The target was an MBL fold metallo-hydrolase from Enterobacteriaceae, or possibly one domain of it.

Target sequence: MTKATFTGCQFINNGIGIVASGDVQLEAHDTLFQGNGKAVLIDSGIPEELAPLFKEGVDINKVRQLIEETRHTPEPQPEKIAQKLWKSGLSSWIANGANTVTVATAIIEFVKFLAR

Starting antibody Fv, numbered sequentially along each chain: VH: QVQLQQSGPRLVRPSQTLSLTCAISGDSINTMFQDWSWIRQSPSRGLEWLGRTLYLGAFFNDYAVSVKSRITVNPDTSRNQFTLQLNSVTPEDTALYYCARRDLGFEGGAFDYWGQGTLVTVSS VL: QSALTQPASVSGSPGQSITISCTGTSSNIGYTNRVSWYQQHPDKAPKVLLYDVSKRPSGVSSRFSGSKSGNTASLTISGLQAEDQADYHCSSYAKGRQIVFGGGTKLTVL

Here is the predicted structure of the unmutated complex.
Amino acid sequence: MTKATFTGCQFINNGIGIVASGDVQLEAHDTLFQGNGKAVLIDSGIPEELAPLFKEGVDINKVRQLIEETRHTPEPQPEKIAQKLWKSGLSSWIANGANTVTVATAIIEFVKFLAR
Amino acid sequence: QVQLQQSGPRLVRPSQTLSLTCAISGDSINTMFQDWSWIRQSPSRGLEWLGRTLYLGAFFNDYAVSVKSRITVNPDTSRNQFTLQLNSVTPEDTALYYCARRDLGFEGGAFDYWGQGTLVTVSS
Amino acid sequence: QSALTQPASVSGSPGQSITISCTGTSSNIGYTNRVSWYQQHPDKAPKVLLYDVSKRPSGVSSRFSGSKSGNTASLTISGLQAEDQADYHCSSYAKGRQIVFGGGTKLTVL
């Protein structure tokens, strides 16, 4: 479980004020939410299809962002996705038995299923 | 056309290892996003998922918390089959054992093909 | 002790509708839309009826429908027929890469 506490913060005129993903406990004290489309969004984690490729504790937001970027990339190449895994720091969170090429290939195949 | 054919002993003594095999035809065990699971059923517990091997370009295993200290699921690509090993069995492991396929890429992760079932009795 | 709670039995008359509940927690049904339902006749393996809460595989009658609210999933069978008499099981993906089942519901068609 990840815990996050916001004290004396202001989230003003955002589409979403706070986004938390995975198993998260949030606390906000003396914090203003004003003009947001949503004050708080809690997302349930990495897609089941891809979860075994990553170690526990991986940055869920980075994983989901990479998936979304891949969805919007015409003809994504495994080498380019593998480079993004290295640059984002996700490569150190790849599960034993996989490598950046395994993960990149699985993300690309997953995105193909979403488009169907 | 996908068929799962089970084999293995129906009687196992307490403290021994239960071993079952599930042979696959009409599909390949190393198909992307395929979950190859073992599930058991008893009158007192109903259906109980035990564990799986999942192909994601390599095989990844996950086991039910209740049995994870005793279970191994092994894929075998050369024979297109997967096995269950459950160590240190007790009479509480007496059940009807199924193997099943779950396609994460289609059908939302439902178990769409099942083996015929193997009734295993654990008794002295 | 099943991780998901279903009624032990339900009954209905031909032509009527019935609903079977499946209650879990925020760690399973409340966590995911990977919820499925299975029909099981005596001495047979289960057969999938619904996946992803409400989607039907090809060949499954539109009389079977599903929904989810909070930690409870529901299977509704409309226009009950004699062949619907069977056991029904719910299943959910769960946190920790687990898969859990309900205890099963015996449907009797009177």

All structures and outcomes here were predicted by computer, and none was tested experimentally.

## Round 1: light-chain 97

The light-chain replacement p.Arg97Thr ranked lower than the starting antibody, which remained the working design. In CDR-L3, Arg97 had rested against target Ala51 and Pro52, whereas threonine made no lasting contact. Arginine's long side chain can supply packing as well as charge, and threonine probably lacked the reach.

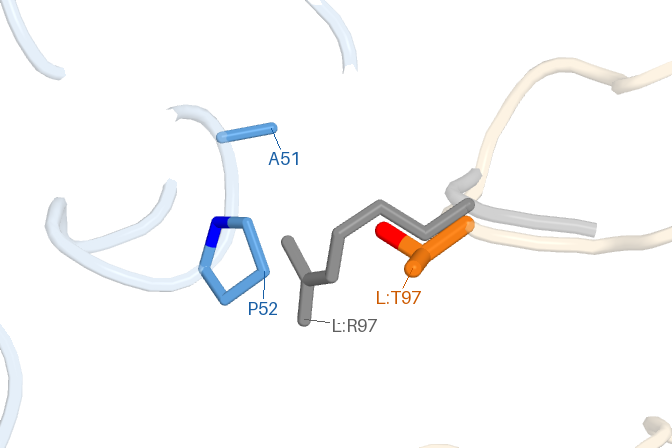
Light-chain p.Arg97Thr is shown with the old side chain in gray, the new in orange, and target Ala51 and Pro52 in blue. Only one of the repeated predictions is pictured each time, with dashes for its possible hydrogen bonds; the text follows the consensus of the predictions, so the two can differ.

## Round 2: heavy-chain 104, light-chain 93

For heavy-chain p.Leu104His + light-chain p.Tyr93His, the predicted effect was negative, and neither was kept. Leu104 in CDR-H3 had lain against target Glu48 and Glu49, but His104 found no steady partner. In CDR-L3, His93 retained tyrosine's packing against Glu48 and added a hydrogen bond to it.

Heavy-chain Phe33 gained contact with target Leu50, but heavy-chain Arg102 lost its salt bridge to Glu48, and light-chain contacts with target Ser44 and Ala51 disappeared. The losses apparently outweighed the gains.

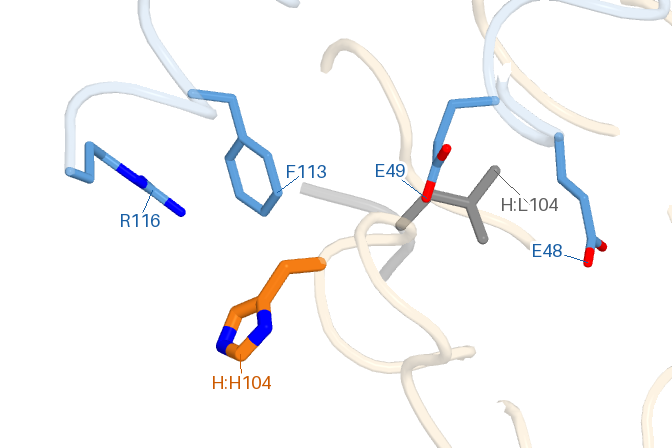
Heavy-chain p.Leu104His is shown with target Glu48, Glu49, Phe113 and Arg116.

## Round 3: heavy-chain 106

Heavy-chain p.Phe106Val left the ranking about level and was not adopted. This CDR-H3 phenylalanine had only grazed target Phe113, and valine merely brushed target Arg116, suggesting that neither contributed much.

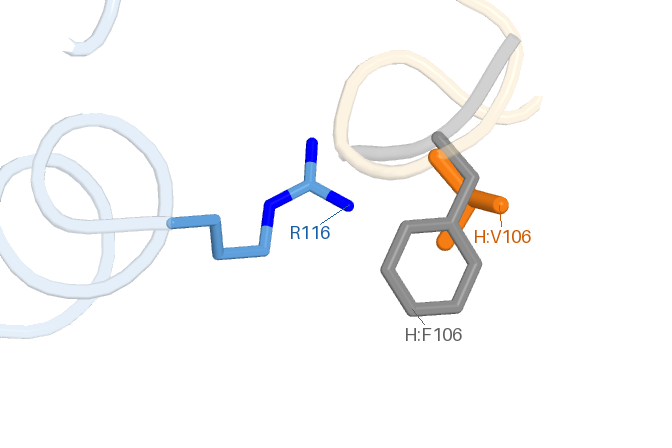
Heavy-chain p.Phe106Val appears near target Arg116, with the old binder overlaid on the new pose.

## Round 4: heavy-chain 33 and 104

With heavy-chain p.Phe33Asp + p.Leu104Ile, the antibody was expected to be a much weaker binder and was discarded. Phe33 in CDR-H1 had contacted target Glu49, Glu109, Phe110 and Phe113, while Leu104 had covered target Glu48 and Glu49. The variant could not be placed reliably, so its contacts were unknown. Trading an aromatic ring for a negative charge near glutamates was plausibly costly, although isoleucine's share could not be separated.

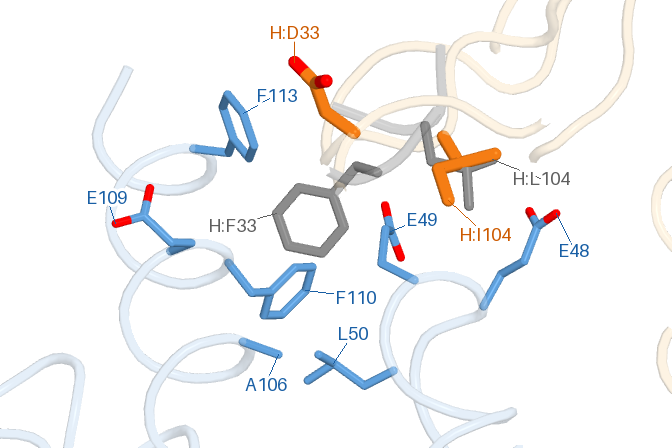
Heavy-chain p.Phe33Asp + p.Leu104Ile is overlaid on the earlier pose, with target Glu48, Glu49, Glu109, Phe110 and Phe113.

## Round 5: heavy-chain 56 and 57

Heavy-chain p.Leu56Ile + p.Gly57Leu ranked higher and became the working design. Within CDR-H2, Ile56 preserved leucine's contacts with target Pro52 and Leu53. Gly57 had scarcely reached target Thr102, but Leu57 settled against Thr102, Thr105 and Ala106 on a target helix. Covering these methyl-bearing residues with a hydrophobic side chain may have helped, though neither replacement was tested alone here.

Heavy-chain Arg52 also gained a salt bridge to target Glu48, and light-chain Tyr31 a contact with target Gly45.

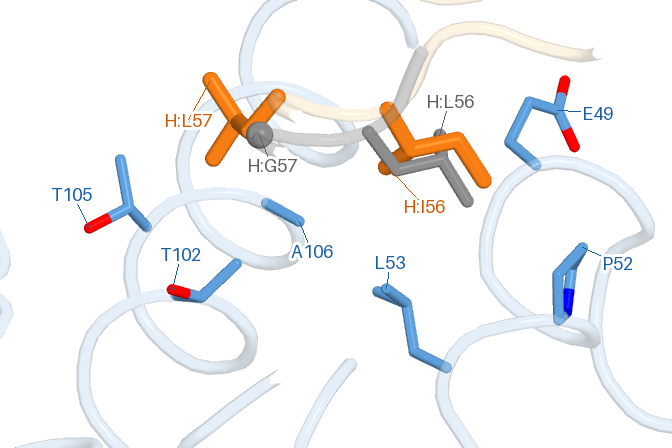
Heavy-chain p.Leu56Ile + p.Gly57Leu is drawn with target Pro52, Leu53, Thr102, Thr105 and Ala106.

## Round 6: light-chain 93

The predicted effect of light-chain p.Tyr93Lys was strongly negative, so tyrosine stayed. Both side chains packed against target Glu48, leaving the drop unexplained by contacts. Despite its complementary charge, lysine formed no salt bridge there.

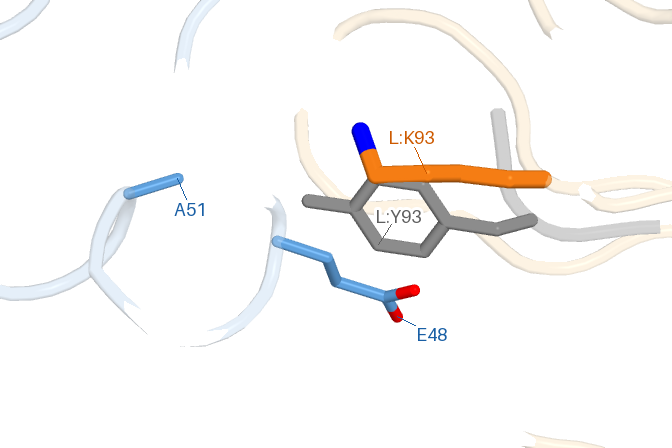
Light-chain p.Tyr93Lys appears with target Glu48 and Ala51.

## Round 7: heavy-chain 56 and 60

Heavy-chain p.Ile56Met + p.Phe60Tyr ranked far lower and was dropped. Both CDR-H2 positions still touched target Pro52 and Leu53, but heavy-chain Leu57 lost contact with target Thr102. A more flexible chain or an added hydroxyl may have suited this nonpolar patch poorly, though the contacts hardly explained so large a fall.

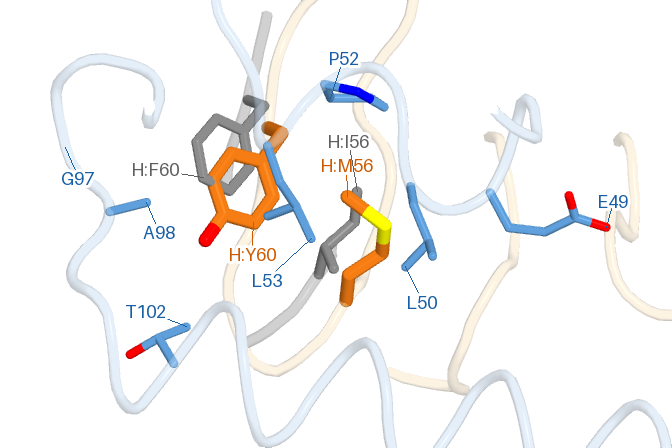
Heavy-chain p.Ile56Met + p.Phe60Tyr is shown with target Pro52, Leu53, Gly97, Ala98 and Thr102.

## Round 8: heavy-chain 57

After heavy-chain p.Leu57Ala, the antibody was expected to be a weaker binder, and leucine was retained. Alanine reached target Thr105 but no longer Thr102 or Ala106, and light-chain Tyr31 lost target Gly45. This single replacement supported the idea that leucine's reach along the helix mattered.

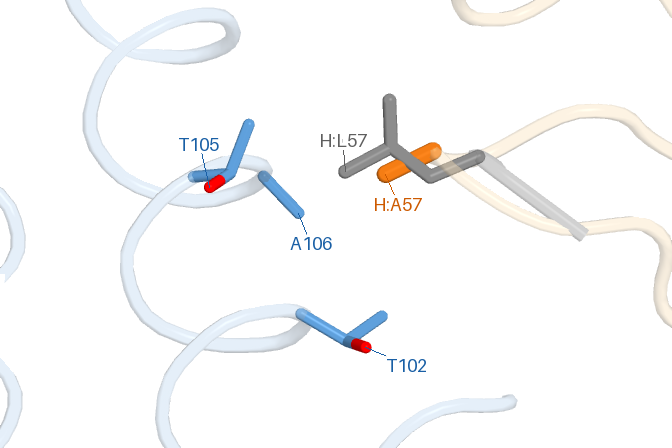
Heavy-chain p.Leu57Ala is drawn beside target Thr102, Thr105 and Ala106.

## Round 9: heavy-chain 54

Heavy-chain p.Leu54Ile had a positive predicted effect and entered the working design. In CDR-H2, leucine had packed against target Pro52, which isoleucine only skimmed, so the local contacts did not explain the gain. Elsewhere, light-chain Asn33 acquired packing and a hydrogen bond with target Asp23, perhaps through a small shift in pose.

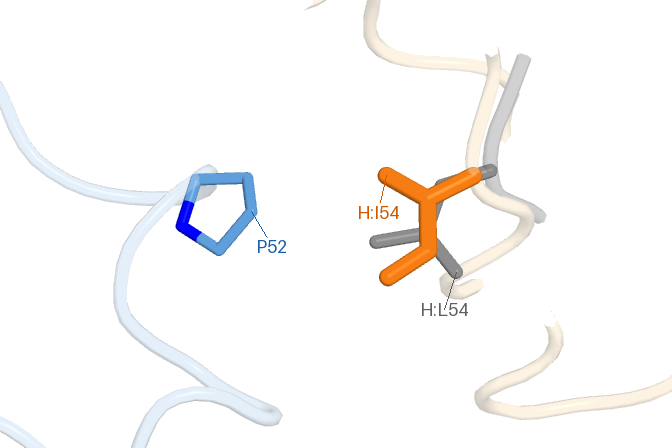
Heavy-chain p.Leu54Ile appears beside target Pro52.

## Round 10: heavy-chain 56 and 57

The heavy-chain pair p.Ile56Leu + p.Leu57Ala ranked much lower and was set aside. Leu56 maintained contact with target Pro52 and Leu53, while Ala57 again kept only target Thr105. The light chain lost its contact with target Gly45 and its hydrogen bond to target Asp23. Heavy-chain Asp35 no longer sat close to the like-charged target Glu48, but any relief was evidently insufficient.

The fall exceeded that for alanine alone, hinting at a preference for Ile56, although the working design had changed in between.

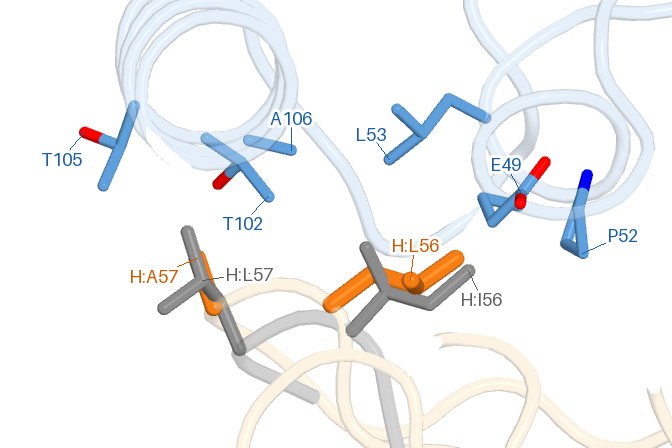
Heavy-chain p.Ile56Leu + p.Leu57Ala is shown with target Pro52, Leu53, Thr102, Thr105 and Ala106.

## Round 11: light-chain 31 and 93

Light-chain p.Tyr31Phe + p.Tyr93Asn was expected to give a far weaker binder and was not carried forward. In CDR-L1, Phe31 kept target Ser44 but lost Gly45, and light-chain Asn33 parted from target Asp23. Asn93 hydrogen-bonded to target Glu48 where tyrosine had packed against it. That bond may have been a poor substitute for a broad ring, though either replacement could have been responsible.

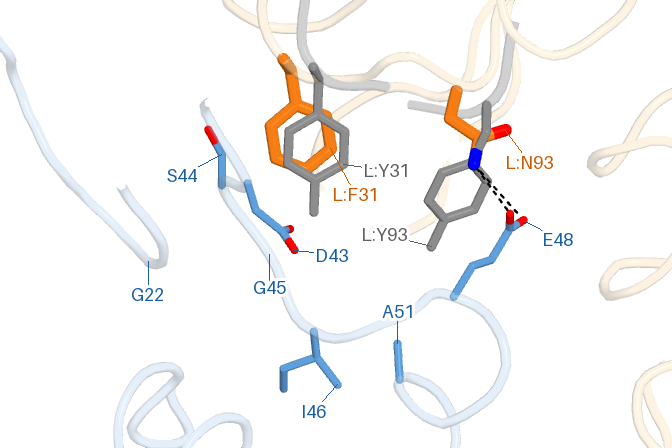
Light-chain p.Tyr31Phe + p.Tyr93Asn is drawn with target Ser44, Gly45 and Glu48.

## Round 12: heavy-chain 57, light-chain 30

Heavy-chain p.Leu57Met + light-chain p.Gly30Gln ranked lower, leaving the working design unchanged. Methionine matched leucine's contacts with target Thr102, Thr105 and Ala106. In CDR-L1, Gly30 had lightly brushed target Ser21 and Gly22, whereas glutamine held no stable contact. Nearby light-chain contacts with target Gly45 and Asp23 also vanished. Removing glycine might have reshaped that loop, but a cost from methionine could not be excluded.

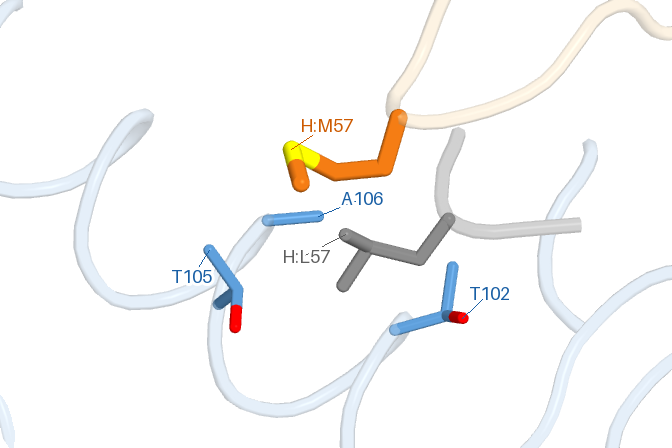
Heavy-chain p.Leu57Met appears with target Thr102, Thr105 and Ala106.

## Round 13: heavy-chain 105

With heavy-chain p.Gly105Pro, the antibody was expected to be a stronger binder and became the working design. Glycine's backbone hydrogen bond to target Arg116 gave way to proline packing against target Glu49 and Phe113. Heavy-chain Phe33 gained target Leu50, while light-chain Asn33 lost its contacts with target Asp23. Proline's nonpolar ring, and perhaps a stiffer CDR-H3, seemed to more than repay the lost hydrogen bonds.

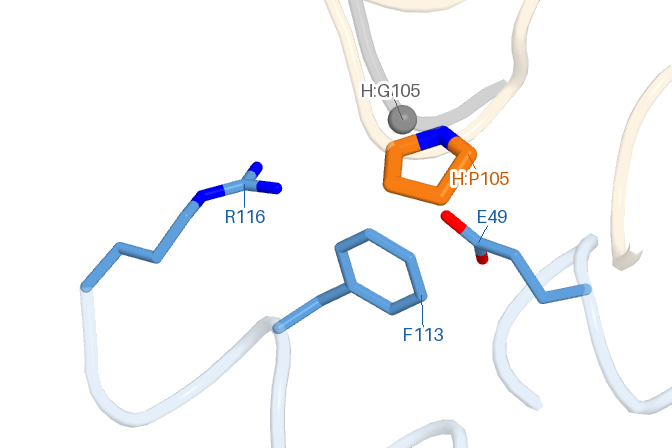
Heavy-chain p.Gly105Pro is shown with target Glu49, Phe113 and Arg116.

## Round 14: heavy-chain 104

On its own, heavy-chain p.Leu104His had a strongly negative predicted effect and was rejected. As in round 2, histidine made no steady contact where leucine had met target Glu48 and Glu49. Glutamate has a nonpolar stem beneath its charged tip, and leucine probably fitted those stems better than a flat, polar ring did.

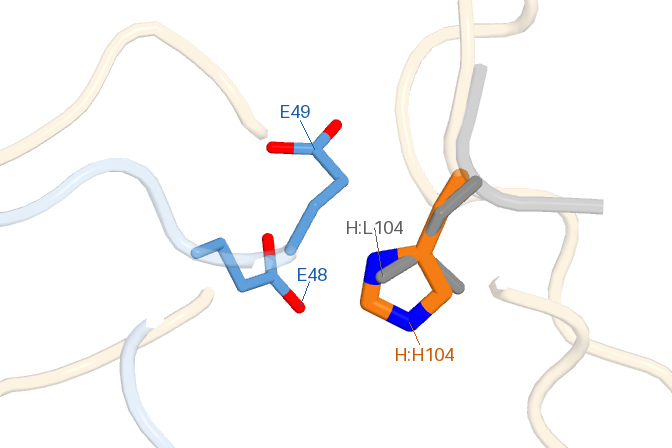
Heavy-chain p.Leu104His is drawn beside target Glu48 and Glu49.

## Round 15: heavy-chain 52, light-chain 93

Heavy-chain p.Arg52Met + light-chain p.Tyr93His ranked far lower, and neither was retained. Arg52 in CDR-H2 had by now only grazed target Glu48 and Pro52, and methionine had no consistent partner. His93 still packed against Glu48, while heavy-chain Asp35 no longer lay close to that like charge. These modest changes did not account for the drop, although losing a positive charge near Glu48 or the larger tyrosine ring could have mattered.

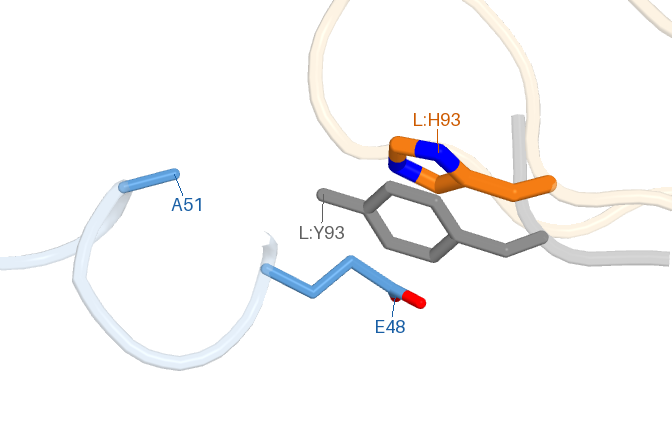
Light-chain p.Tyr93His appears with target Glu48 and Ala51.

## The resulting design

The best design came from round 13 and ranked far higher than the start. It carried heavy-chain p.Leu54Ile + p.Leu56Ile + p.Gly57Leu + p.Gly105Pro.

Final sequence: VH: QVQLQQSGPRLVRPSQTLSLTCAISGDSINTMFQDWSWIRQSPSRGLEWLGRTIYILAFFNDYAVSVKSRITVNPDTSRNQFTLQLNSVTPEDTALYYCARRDLPFEGGAFDYWGQGTLVTVSS VL: QSALTQPASVSGSPGQSITISCTGTSSNIGYTNRVSWYQQHPDKAPKVLLYDVSKRPSGVSSRFSGSKSGNTASLTISGLQAEDQADYHCSSYAKGRQIVFGGGTKLTVL

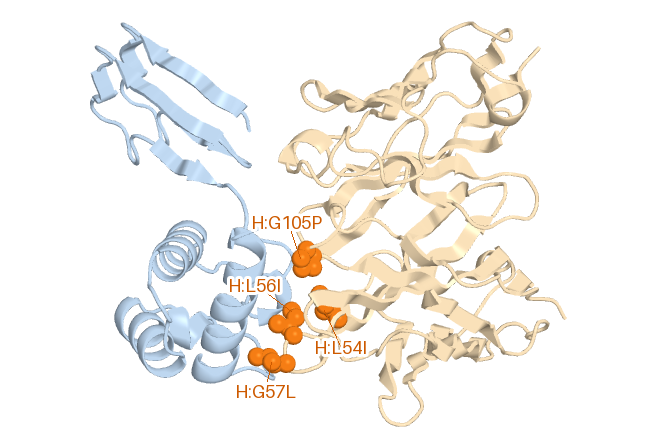
The whole final complex is shown with the target in pale blue, the binder in pale orange and the changed side chains as orange spheres.

The predictions favored surrounding target Glu48 and Glu49 with both charge and packing. Heavy-chain Arg102 and light-chain Arg34 supplied salt bridges, while heavy-chain Leu104 and light-chain Tyr93 supplied aliphatic and aromatic surface. The rings of heavy-chain Phe33 and Pro105 linked this acidic loop to the target helix bearing Phe113.

Around target Pro52, they favored hydrophobic heavy-chain Ile56 and Phe60 and the long light-chain Arg97. Target Thr102, Thr105 and Ala106 were best served by leucine at heavy-chain 57, and isoleucine was preferred at heavy-chain 54 for unclear reasons.

The predictions argued against shortening heavy-chain 57 or light-chain 97, placing histidine at heavy-chain 104, and replacing light-chain Tyr93. Less certainly, they also disfavored an acidic residue at heavy-chain 33. Overall, they tended to reward well-fitted packing more than an extra hydrogen bond.